The surface this binder covers is a stretch of β-strands and connecting loops on an HPr-rel-A system PqqD family peptide chaperone from Nitrosomonas sp. It offers exposed hydrophobic side chains, with acidic ones alongside. The binder is a helical miniprotein of 64 residues. Every structure and outcome here is computed, and no affinity has been measured.

Target sequence: MVEGFYPTQAHYSSFVEECWKTLNYGSLIIEEWDGEFTVFQPDAGKTHYLNEMSVQILIYIENNAPAALSTADICDYLVKKFQLQTDTAFPKQINKTLRRFDELGLVKQIS

Starting binder: SSPETEALFDRALSVARAPGLRRFLSAIQEYVRSGRLSGEQVESLLEFVRTILAREERKAAAAQ

Computed backbone of the complex, before any changes:
């Protein structure tokens, strides 16, 4: 039987309300070599090193345009794509990455 | 773009082996050449290219 405390839907509740879209994705130049990913933002004149998971976050959000994706949606995708075994800290880690992307101008929080 | 800028890209492209890296460097070079970026943006990109060059030169030295 279910134990008395289940942090499932309640765990994701705030992360289903915060939603994201990419910013200027069509202008980004993304290349990979030797397992490293580099992103060039021409309008900002900035470059970033990203790991594969981070790049896949950007690609997934863009592929679902014009619909915005929630942090929870992104987490579910990453868990499936990378066959992750995660804990309650994972959505917070993804939120931190998304907030960093917002600071860099790669994504924008819509809600 | 300045002769120093062109020399930096020439050197970086001479050591870059991976096709993805070569495409990336060429794209940055085109934007620097275009005149669309501010001097500050260009300097930021050039510093990144110098970082790439240093890393690629270390890889080449380690392979000797």
């Amino acid at each position: 039987m279910v134990e008395g405390f289940y942090p499932t839907q309640a765990h994701y509740s705030s992360f289903v309300e915060e939603c994201w879209k990419t910013l200027n994705y069509g202008s980004l130049i993304i290349e990979e070599w030797d397992g490293e990913f580099t992103v060039f933002q021409p309008d900002a004149g900035k470059t970033h090193y990203l790991n594969e998971m981070s790049v896949q976050i950007l690609i997934y959000i863009e592929n679902n345009a014009p619909a915005a994706l929630s942090t929870a949606d992104i987490c579910d995708y990453l868990v499936k794509k990378f066959q992750l075994q995660t804990d309650t800290a994972f959505p917070k880690q993804i939120n931190k990455t998304l907030r960093r992307f917002d600071e860099l101008g790669l994504v924008k929080q819509i809600s | 773009s300045s002769p120093e800028t062109e020399a930096l890209f020439d050197r970086a492209l001479s050591v870059a082996r991976a096709p993805g890296l070569r495409r990336f460097l060429s794209a940055i070079q085109e934007y620097v050449r275009s005149g669309r970026l501010s001097g500050e943006q260009v300097e930021s990109l050039l510093e990144f290219v110098r970082t790439i060059l240093a890393r690629e030169e270390r890889k080449a030295a380690a392979a000797q």

At the start, the binder's second helix lays Phe24 across the target's Glu31, Trp33, Thr38, Val39, Phe40 and Thr47. Its third helix brings Phe48 against the target's Thr38, Thr47 and Tyr49. Binder residues Arg23, Arg55 and Lys59 form salt bridges with the target's Glu31, Glu36 and Asp34, respectively. Each step modifies the best design so far, called the reference, and is compared with it.

Here is what Ala27Met does to the starting binder: it lowers predicted affinity. In the second helix, methionine meets the target's Ile29 just as alanine does, while the binder's Phe24 loses touch with the target's Val39. The longer side chain finds no new partner and may disturb the fit of its neighbor.

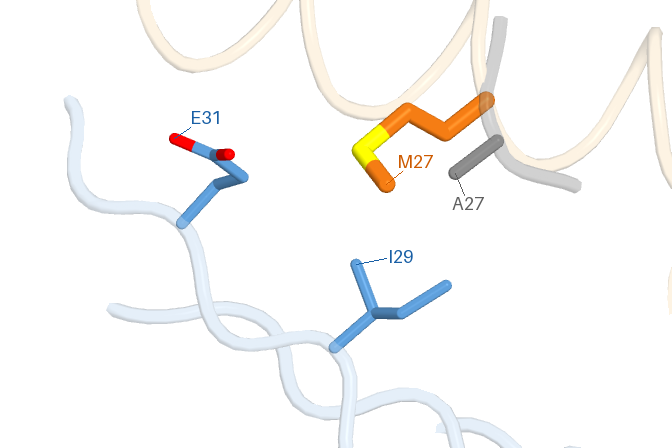
Ala27Met is shown near the target's Ile29 and Glu31, with the old side chain gray, the new one orange and target residues blue. Each close-up shows one of several predicted models, with close polar atoms joined by dashes; the text follows the consensus of the predictions, so the two can differ.

Owing to Ala18Phe/Gly20Tyr, the modelled complex weakens greatly. In the reference, the binder's loop residue Ala18 rests against the target's Trp33, and Gly20, in the second helix, only grazes the target's Glu31, Glu32 and Trp33. The variant cannot be placed reliably. Two aromatic rings may be too bulky here, though their effects cannot be separated.

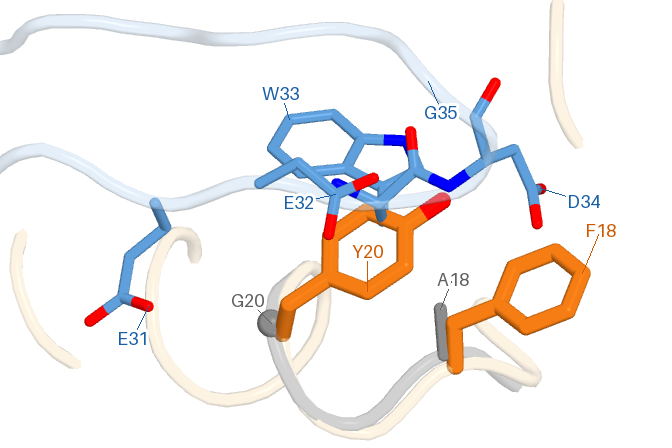
Ala18Phe/Gly20Tyr is laid onto the earlier design's pose, beside target residues Glu31 through Gly35.

The double substitution Phe24His/Lys59Asn severely compromises predicted affinity. It puts a smaller, polar ring in the middle of the interface and removes the charge that pairs the binder's third helix with the target's Asp34. No trustworthy arrangement emerges, and either change could be responsible.

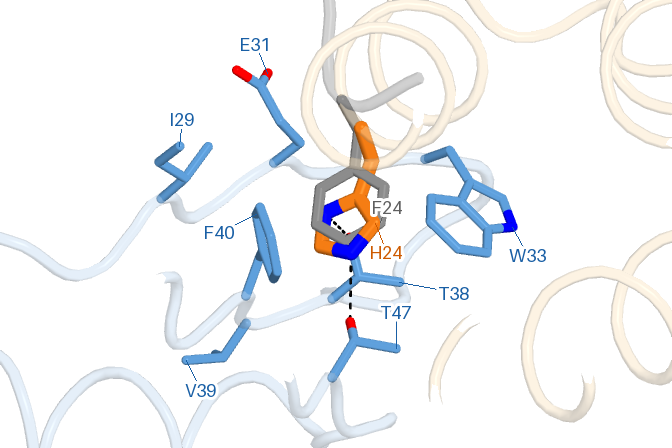
Phe24His is shown among target residues including Trp33, Thr38 and Phe40.

Benchmarked against the reference, Leu21Pro/Phe24Ile ranks lower for predicted binding. Proline keeps leucine's contact with the target's Trp33, although it lacks the backbone NH that helps hold a helix together. Isoleucine reaches the target's Ile29, Glu31 and Thr38 but gives up Trp33, Val39, Phe40 and Thr47. The binder's Ala18 also leaves Trp33. Thinner coverage of the strands is a plausible cause.

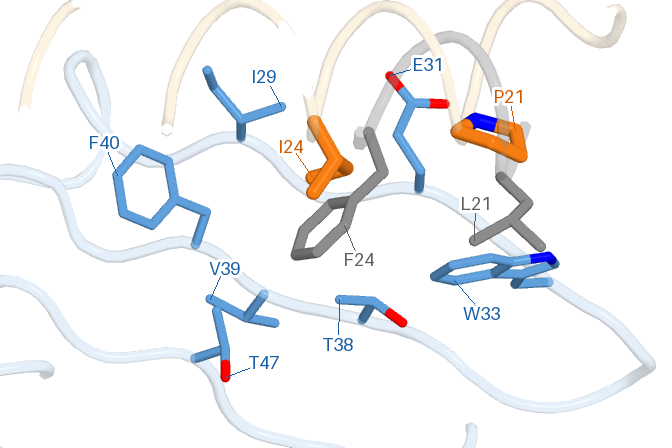
Leu21Pro/Phe24Ile is shown with target residues including Ile29, Glu31, Trp33 and Thr38.

Predicted affinity following Phe24Gln/Gln41Leu turns out much lower. The binder's central ring becomes a polar amide, while its Gln41, in the third helix, loses the group that hydrogen-bonds to the backbone of the target's Ala44. The variant has no dependable placement. Each substitution seems to reverse the chemistry its site calls for, but neither is tested alone.

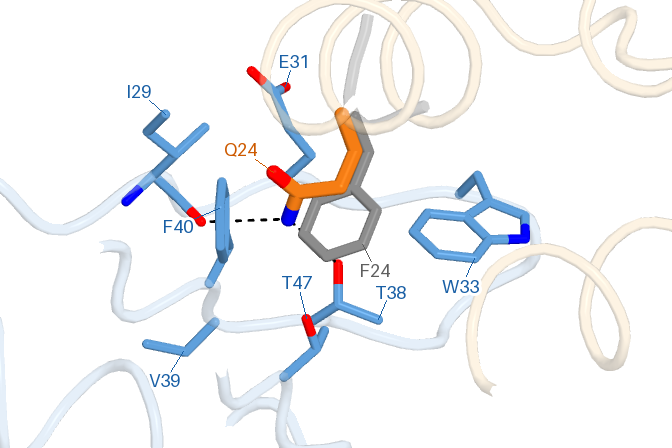
Phe24Gln is shown with the target's Glu31, Trp33, Phe40 and nearby residues.

Next to the reference, Phe24Leu/Phe48Leu is predicted to bind worse. The binder's Leu24 retains only the target's Glu31 and Thr38, and its Leu48 keeps Thr47 while losing Thr38 and Tyr49. Shrinking both rings at once probably leaves the surface underfilled, despite a new salt bridge from the binder's Arg55 to the target's Asp34. The starting design is still the reference.

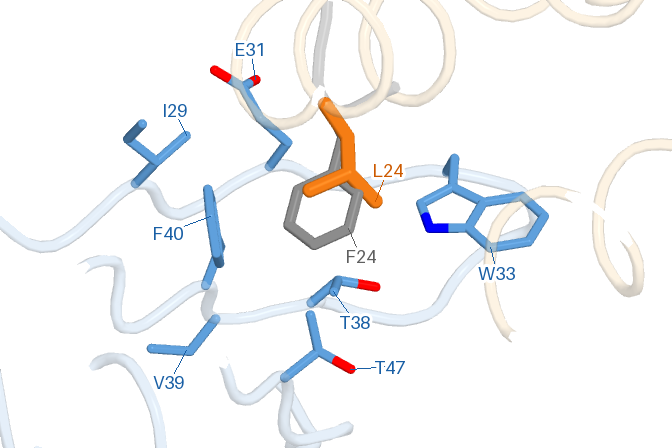
Phe24Leu is shown near target residues including Glu31, Trp33 and Thr38.

Ala18Asp/Ser44Glu lowers this binder's predicted affinity. In the third helix, Ser44 merely brushes the target's Gly45, whereas glutamate forms a salt bridge with the target's Lys46. Aspartate stays against the target's Trp33, but the binder's Phe24 loses that contact. A negative charge beside an aromatic ring, on an already acidic part of the target, may cost more than the bridge returns.

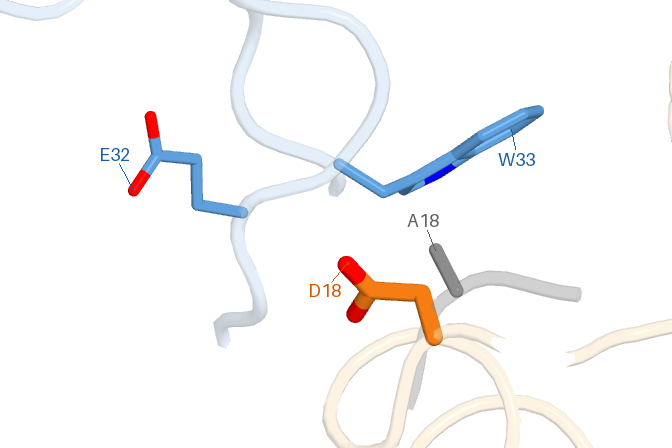
Ala18Asp is shown beside the target's Glu32 and Trp33.

With Tyr31His, the modelled complex strengthens greatly. Tyrosine, in the binder's second helix, lies against the target's Ile29, Phe40 and Pro42. Histidine keeps Phe40 and Pro42 and releases Ile29, which the binder's Phe24 now reaches. The smaller ring may let the helix settle more closely on the strands. This single substitution earns the credit, and the variant becomes the reference.

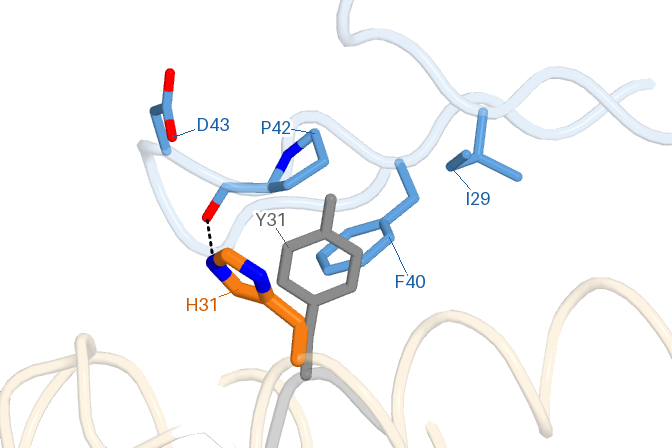
Tyr31His is shown with the target's Ile29, Phe40, Pro42 and Asp43.

Phe24Ile, on its own, compromises predicted affinity. Isoleucine holds the target's Ile29, Glu31 and Trp33 but loses Thr38, Val39, Phe40 and Thr47. It is hydrophobic, so the problem is probably shape: a short side chain that branches next to the backbone cannot reach as far across the strands.

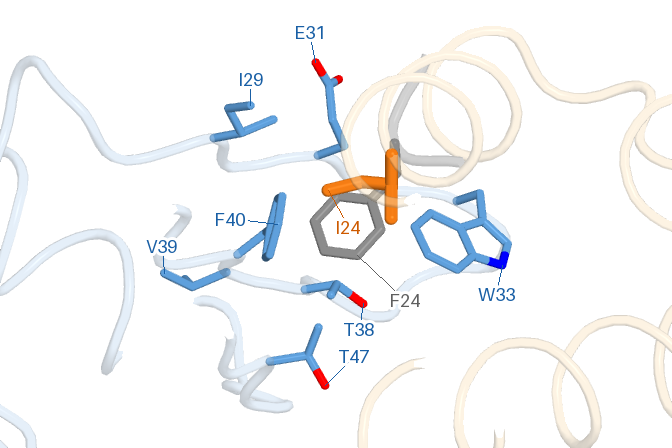
Phe24Ile is shown among target residues including Ile29, Trp33, Thr38 and Phe40.

Compared with the reference, Ser44Thr ranks about equally for predicted binding. Neither small hydroxyl side chain keeps a lasting contact with the target, so the extra methyl group has little to act on. The reference keeps serine.

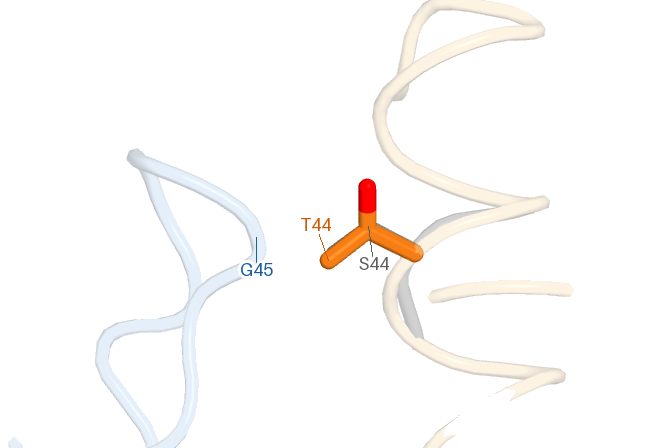
Ser44Thr is shown near the target's Gly45.

Predicted affinity following Ala27Ile/Ser44Thr turns out much lower. Thr44 again has no stable partner, and since it makes little difference alone, Ile27 is the likely cause. Like alanine, it touches the target's Ile29, but the binder's Phe24 loses the target's Ile29 and Val39. As with methionine, added bulk here seems to push the helix out of its close fit.

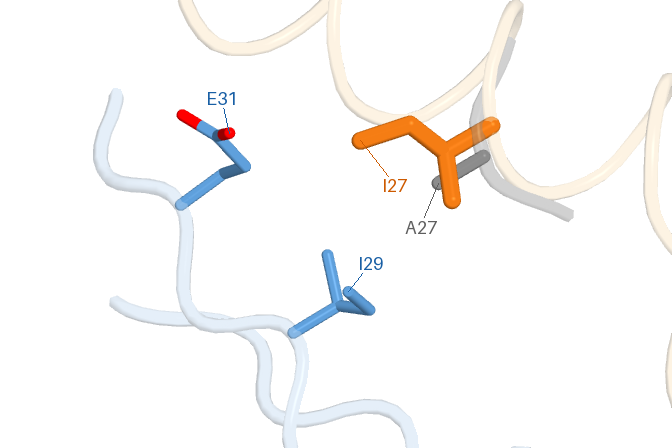
Ala27Ile is shown beside the target's Ile29 and Glu31.

Next to the reference, Phe24Leu/Ser44Glu is expected to bind better. Leucine covers less than phenylalanine but holds the target's Glu31, Trp33, Thr38 and Phe40. Glutamate adds a salt bridge to the target's Lys46, and the binder's Ala27 now reaches the target's Phe40. Both substitutions have appeared in losing variants, with other partners and before His31, so context evidently matters. Neither can claim the gain alone, and both are carried forward.

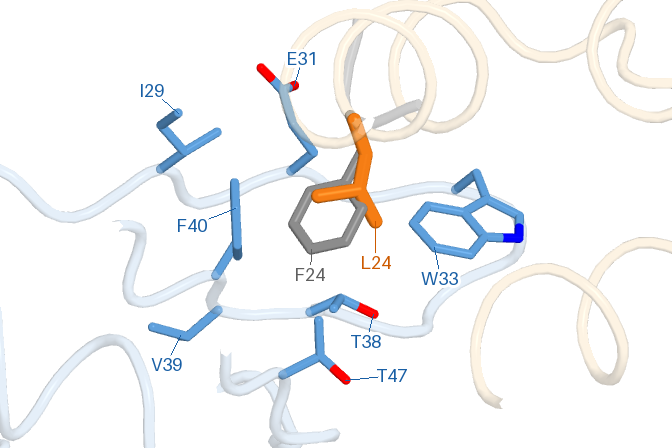
Phe24Leu is shown among target residues including Glu31, Trp33, Thr38 and Phe40.

Here is the effect of Thr5Ala/Leu37Tyr/Leu45Asn: it raises predicted affinity. The binder's loop residue Leu37 hardly reaches the target, whereas tyrosine lies against the target's Pro42 and Gly45 and hydrogen-bonds to the Pro42 backbone. In the third helix, Asn45 trades leucine's nonpolar contacts with the target's Phe40 and Gly45 for a hydrogen bond to the Gly45 backbone. The binder's Leu24 also gains the target's Thr47, while position 5, in the first helix, stays out of the interface. Exposed backbone around a loop offers polar partners, which may explain the joint gain. All three substitutions enter the reference.

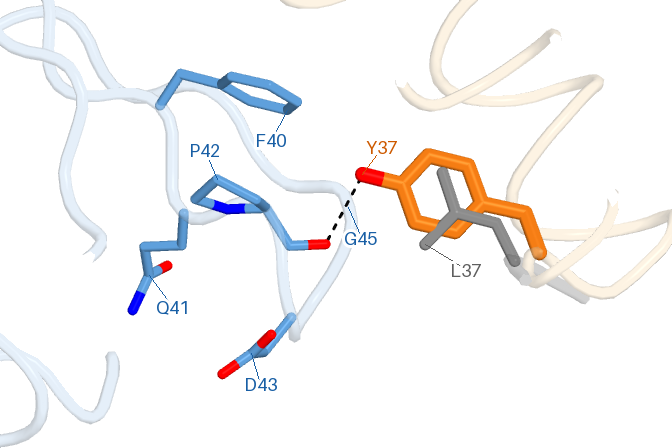
Leu37Tyr is shown alongside target residues including Phe40, Pro42 and Gly45.

Owing to Leu24Ile/Tyr37Leu/Ile52Val, the modelled complex weakens sharply. The binder regains the branched residue that fared poorly at 24, loses the hydroxyl able to bond to the target's Pro42, and shortens a third-helix residue that only skims the target's Trp33 and Tyr49. With no reliable structure for the variant, the loss cannot be apportioned.

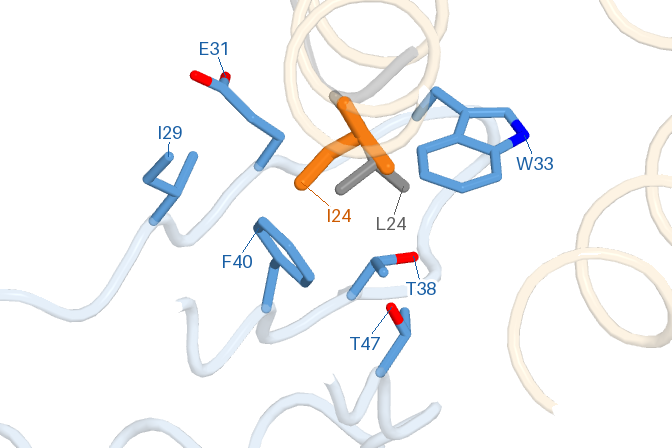
Leu24Ile is shown with the target's Trp33, Thr38, Phe40 and nearby residues.

The triple substitution Leu21Ile/Ile28Leu/Glu44His heavily compromises predicted affinity. In the second helix, positions 21 and 28 still meet the target's Trp33 and Phe40, respectively. Histidine exchanges the salt bridge with the target's Lys46 for a hydrogen bond to the backbone of its Thr47. The binder's Arg23 and Leu24 lose their packing against the target's Glu31, and Ala18 leaves Trp33, while the third helix gains contacts with the target's Trp33 and Thr38. This suggests a shifted fit, although the contacts do not fully explain so large a loss.

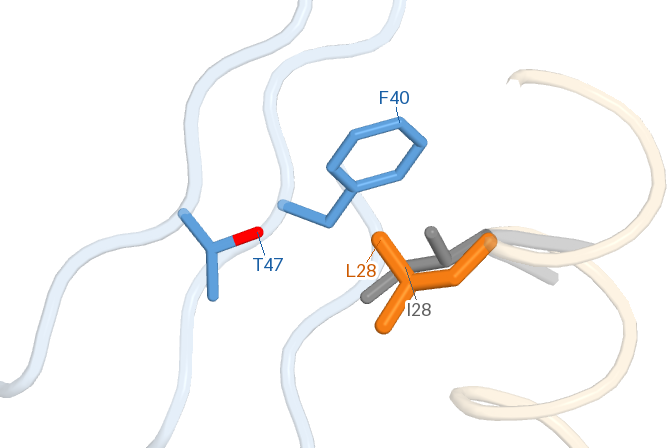
Ile28Leu is shown beside the target's Phe40 and Thr47.

Benchmarked against the reference, Ala18Pro/Tyr37Met/Arg55Val ranks far lower for predicted binding. Proline constrains the binder's loop beside the target's Trp33, and methionine cannot reproduce tyrosine's hydrogen bond. Valine can replace neither arginine's salt bridge to the target's Glu36 nor its hydrogen bond to Tyr49. The variant's placement is uncertain, and any of these changes may contribute.

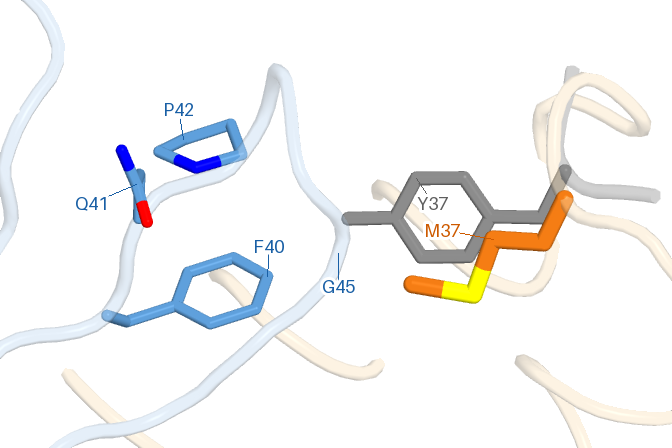
Tyr37Met is shown near the target's Phe40, Gln41, Pro42 and Gly45.

Predicted affinity following Ala27Leu turns out lower. Alanine touches the target's Ile29 and Phe40, but leucine keeps only Ile29, and added packing between the binder's Arg55 and the target's Tyr49 does not make up the difference. A larger residue again makes no extra contact here, suggesting that the helix needs to lie close.

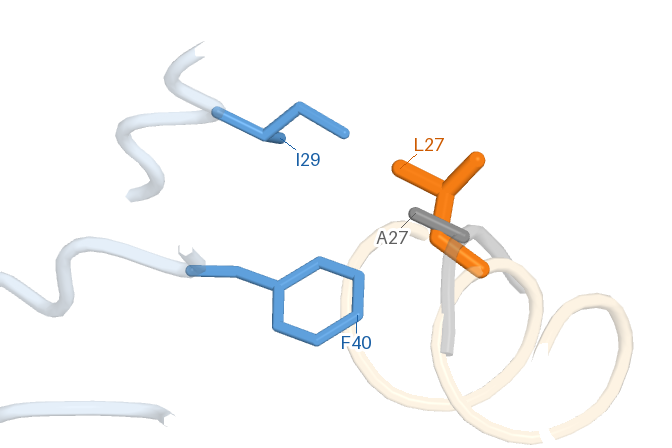
Ala27Leu is shown with the target's Ile29 and Phe40.

Next to the reference, His31Met/Gln41Ser/Asn45Gln is predicted to bind far worse. It removes the binder's ring beside the target's Phe40 and Pro42, and changes the lengths of the side chains bonded to the backbone of the target's Ala44 and Gly45. No convincing arrangement is found. Hydrogen bonds depend on exact reach, so staying polar may not be enough, though the loss of histidine could matter as much.

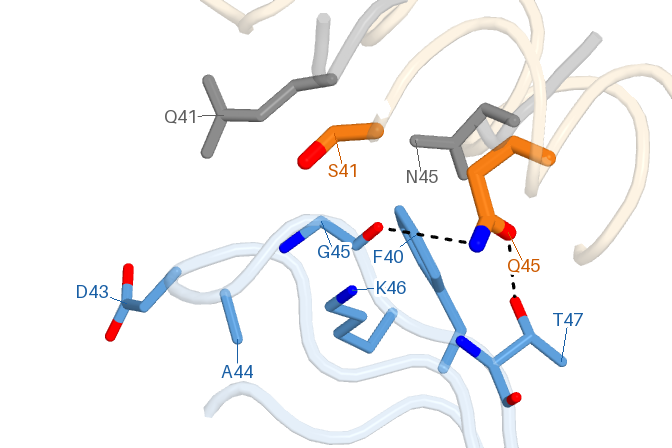
Gln41Ser/Asn45Gln is shown with target residues including Ala44, Gly45 and Lys46.

The best design overall carries Thr5Ala/Phe24Leu/Tyr31His/Leu37Tyr/Ser44Glu/Leu45Asn. Its interface is modelled with confidence, and it is predicted to bind far better than the start.

Final binder: SSPEAEALFDRALSVARAPGLRRLLSAIQEHVRSGRYSGEQVEENLEFVRTILAREERKAAAAQ

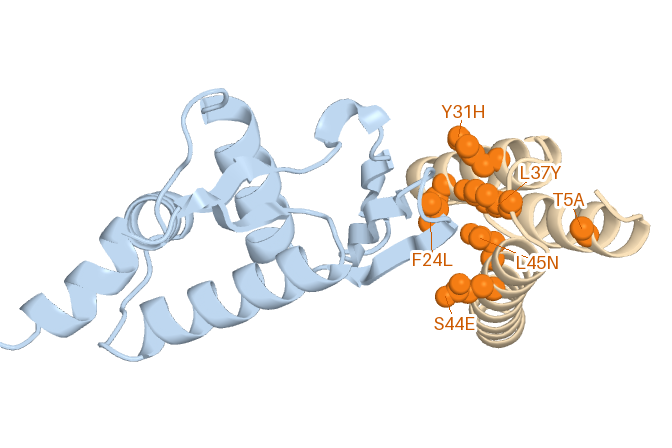
The whole final complex is shown with the target pale blue, the binder pale orange and side chains that differ from the start as orange spheres.

The predictions favor a binder whose second helix lies close against the target's Ile29, Trp33 and Phe40. That means alanine at binder position 27, histidine rather than tyrosine at 31, and a hydrophobic residue with good reach at 24: phenylalanine, or leucine in the company of His31 and Glu44. The best design also keeps Ala18, Leu21, Ile28 and Phe48 as nonpolar supports, although these are only ever changed in combination.

Around that center, the predictions favor matched polar partners, with the evidence again coming from grouped substitutions. The binder's Tyr37, Gln41 and Asn45 bond to the backbone of the target's Pro42, Ala44 and Gly45. Its Arg23, Arg55 and Lys59 answer the target's Glu31, Glu36 and Asp34, and its Glu44 pairs with the target's Lys46. One untested concern is the binder's Glu56, which sits near the like-charged Asp34 of the target.

The clearest things to avoid, on these predictions, are bulk at binder position 27 and isoleucine at 24. Combinations that put a polar residue at 24, replace Ala18, or remove the bonds to the target's backbone and charged side chains also fare poorly.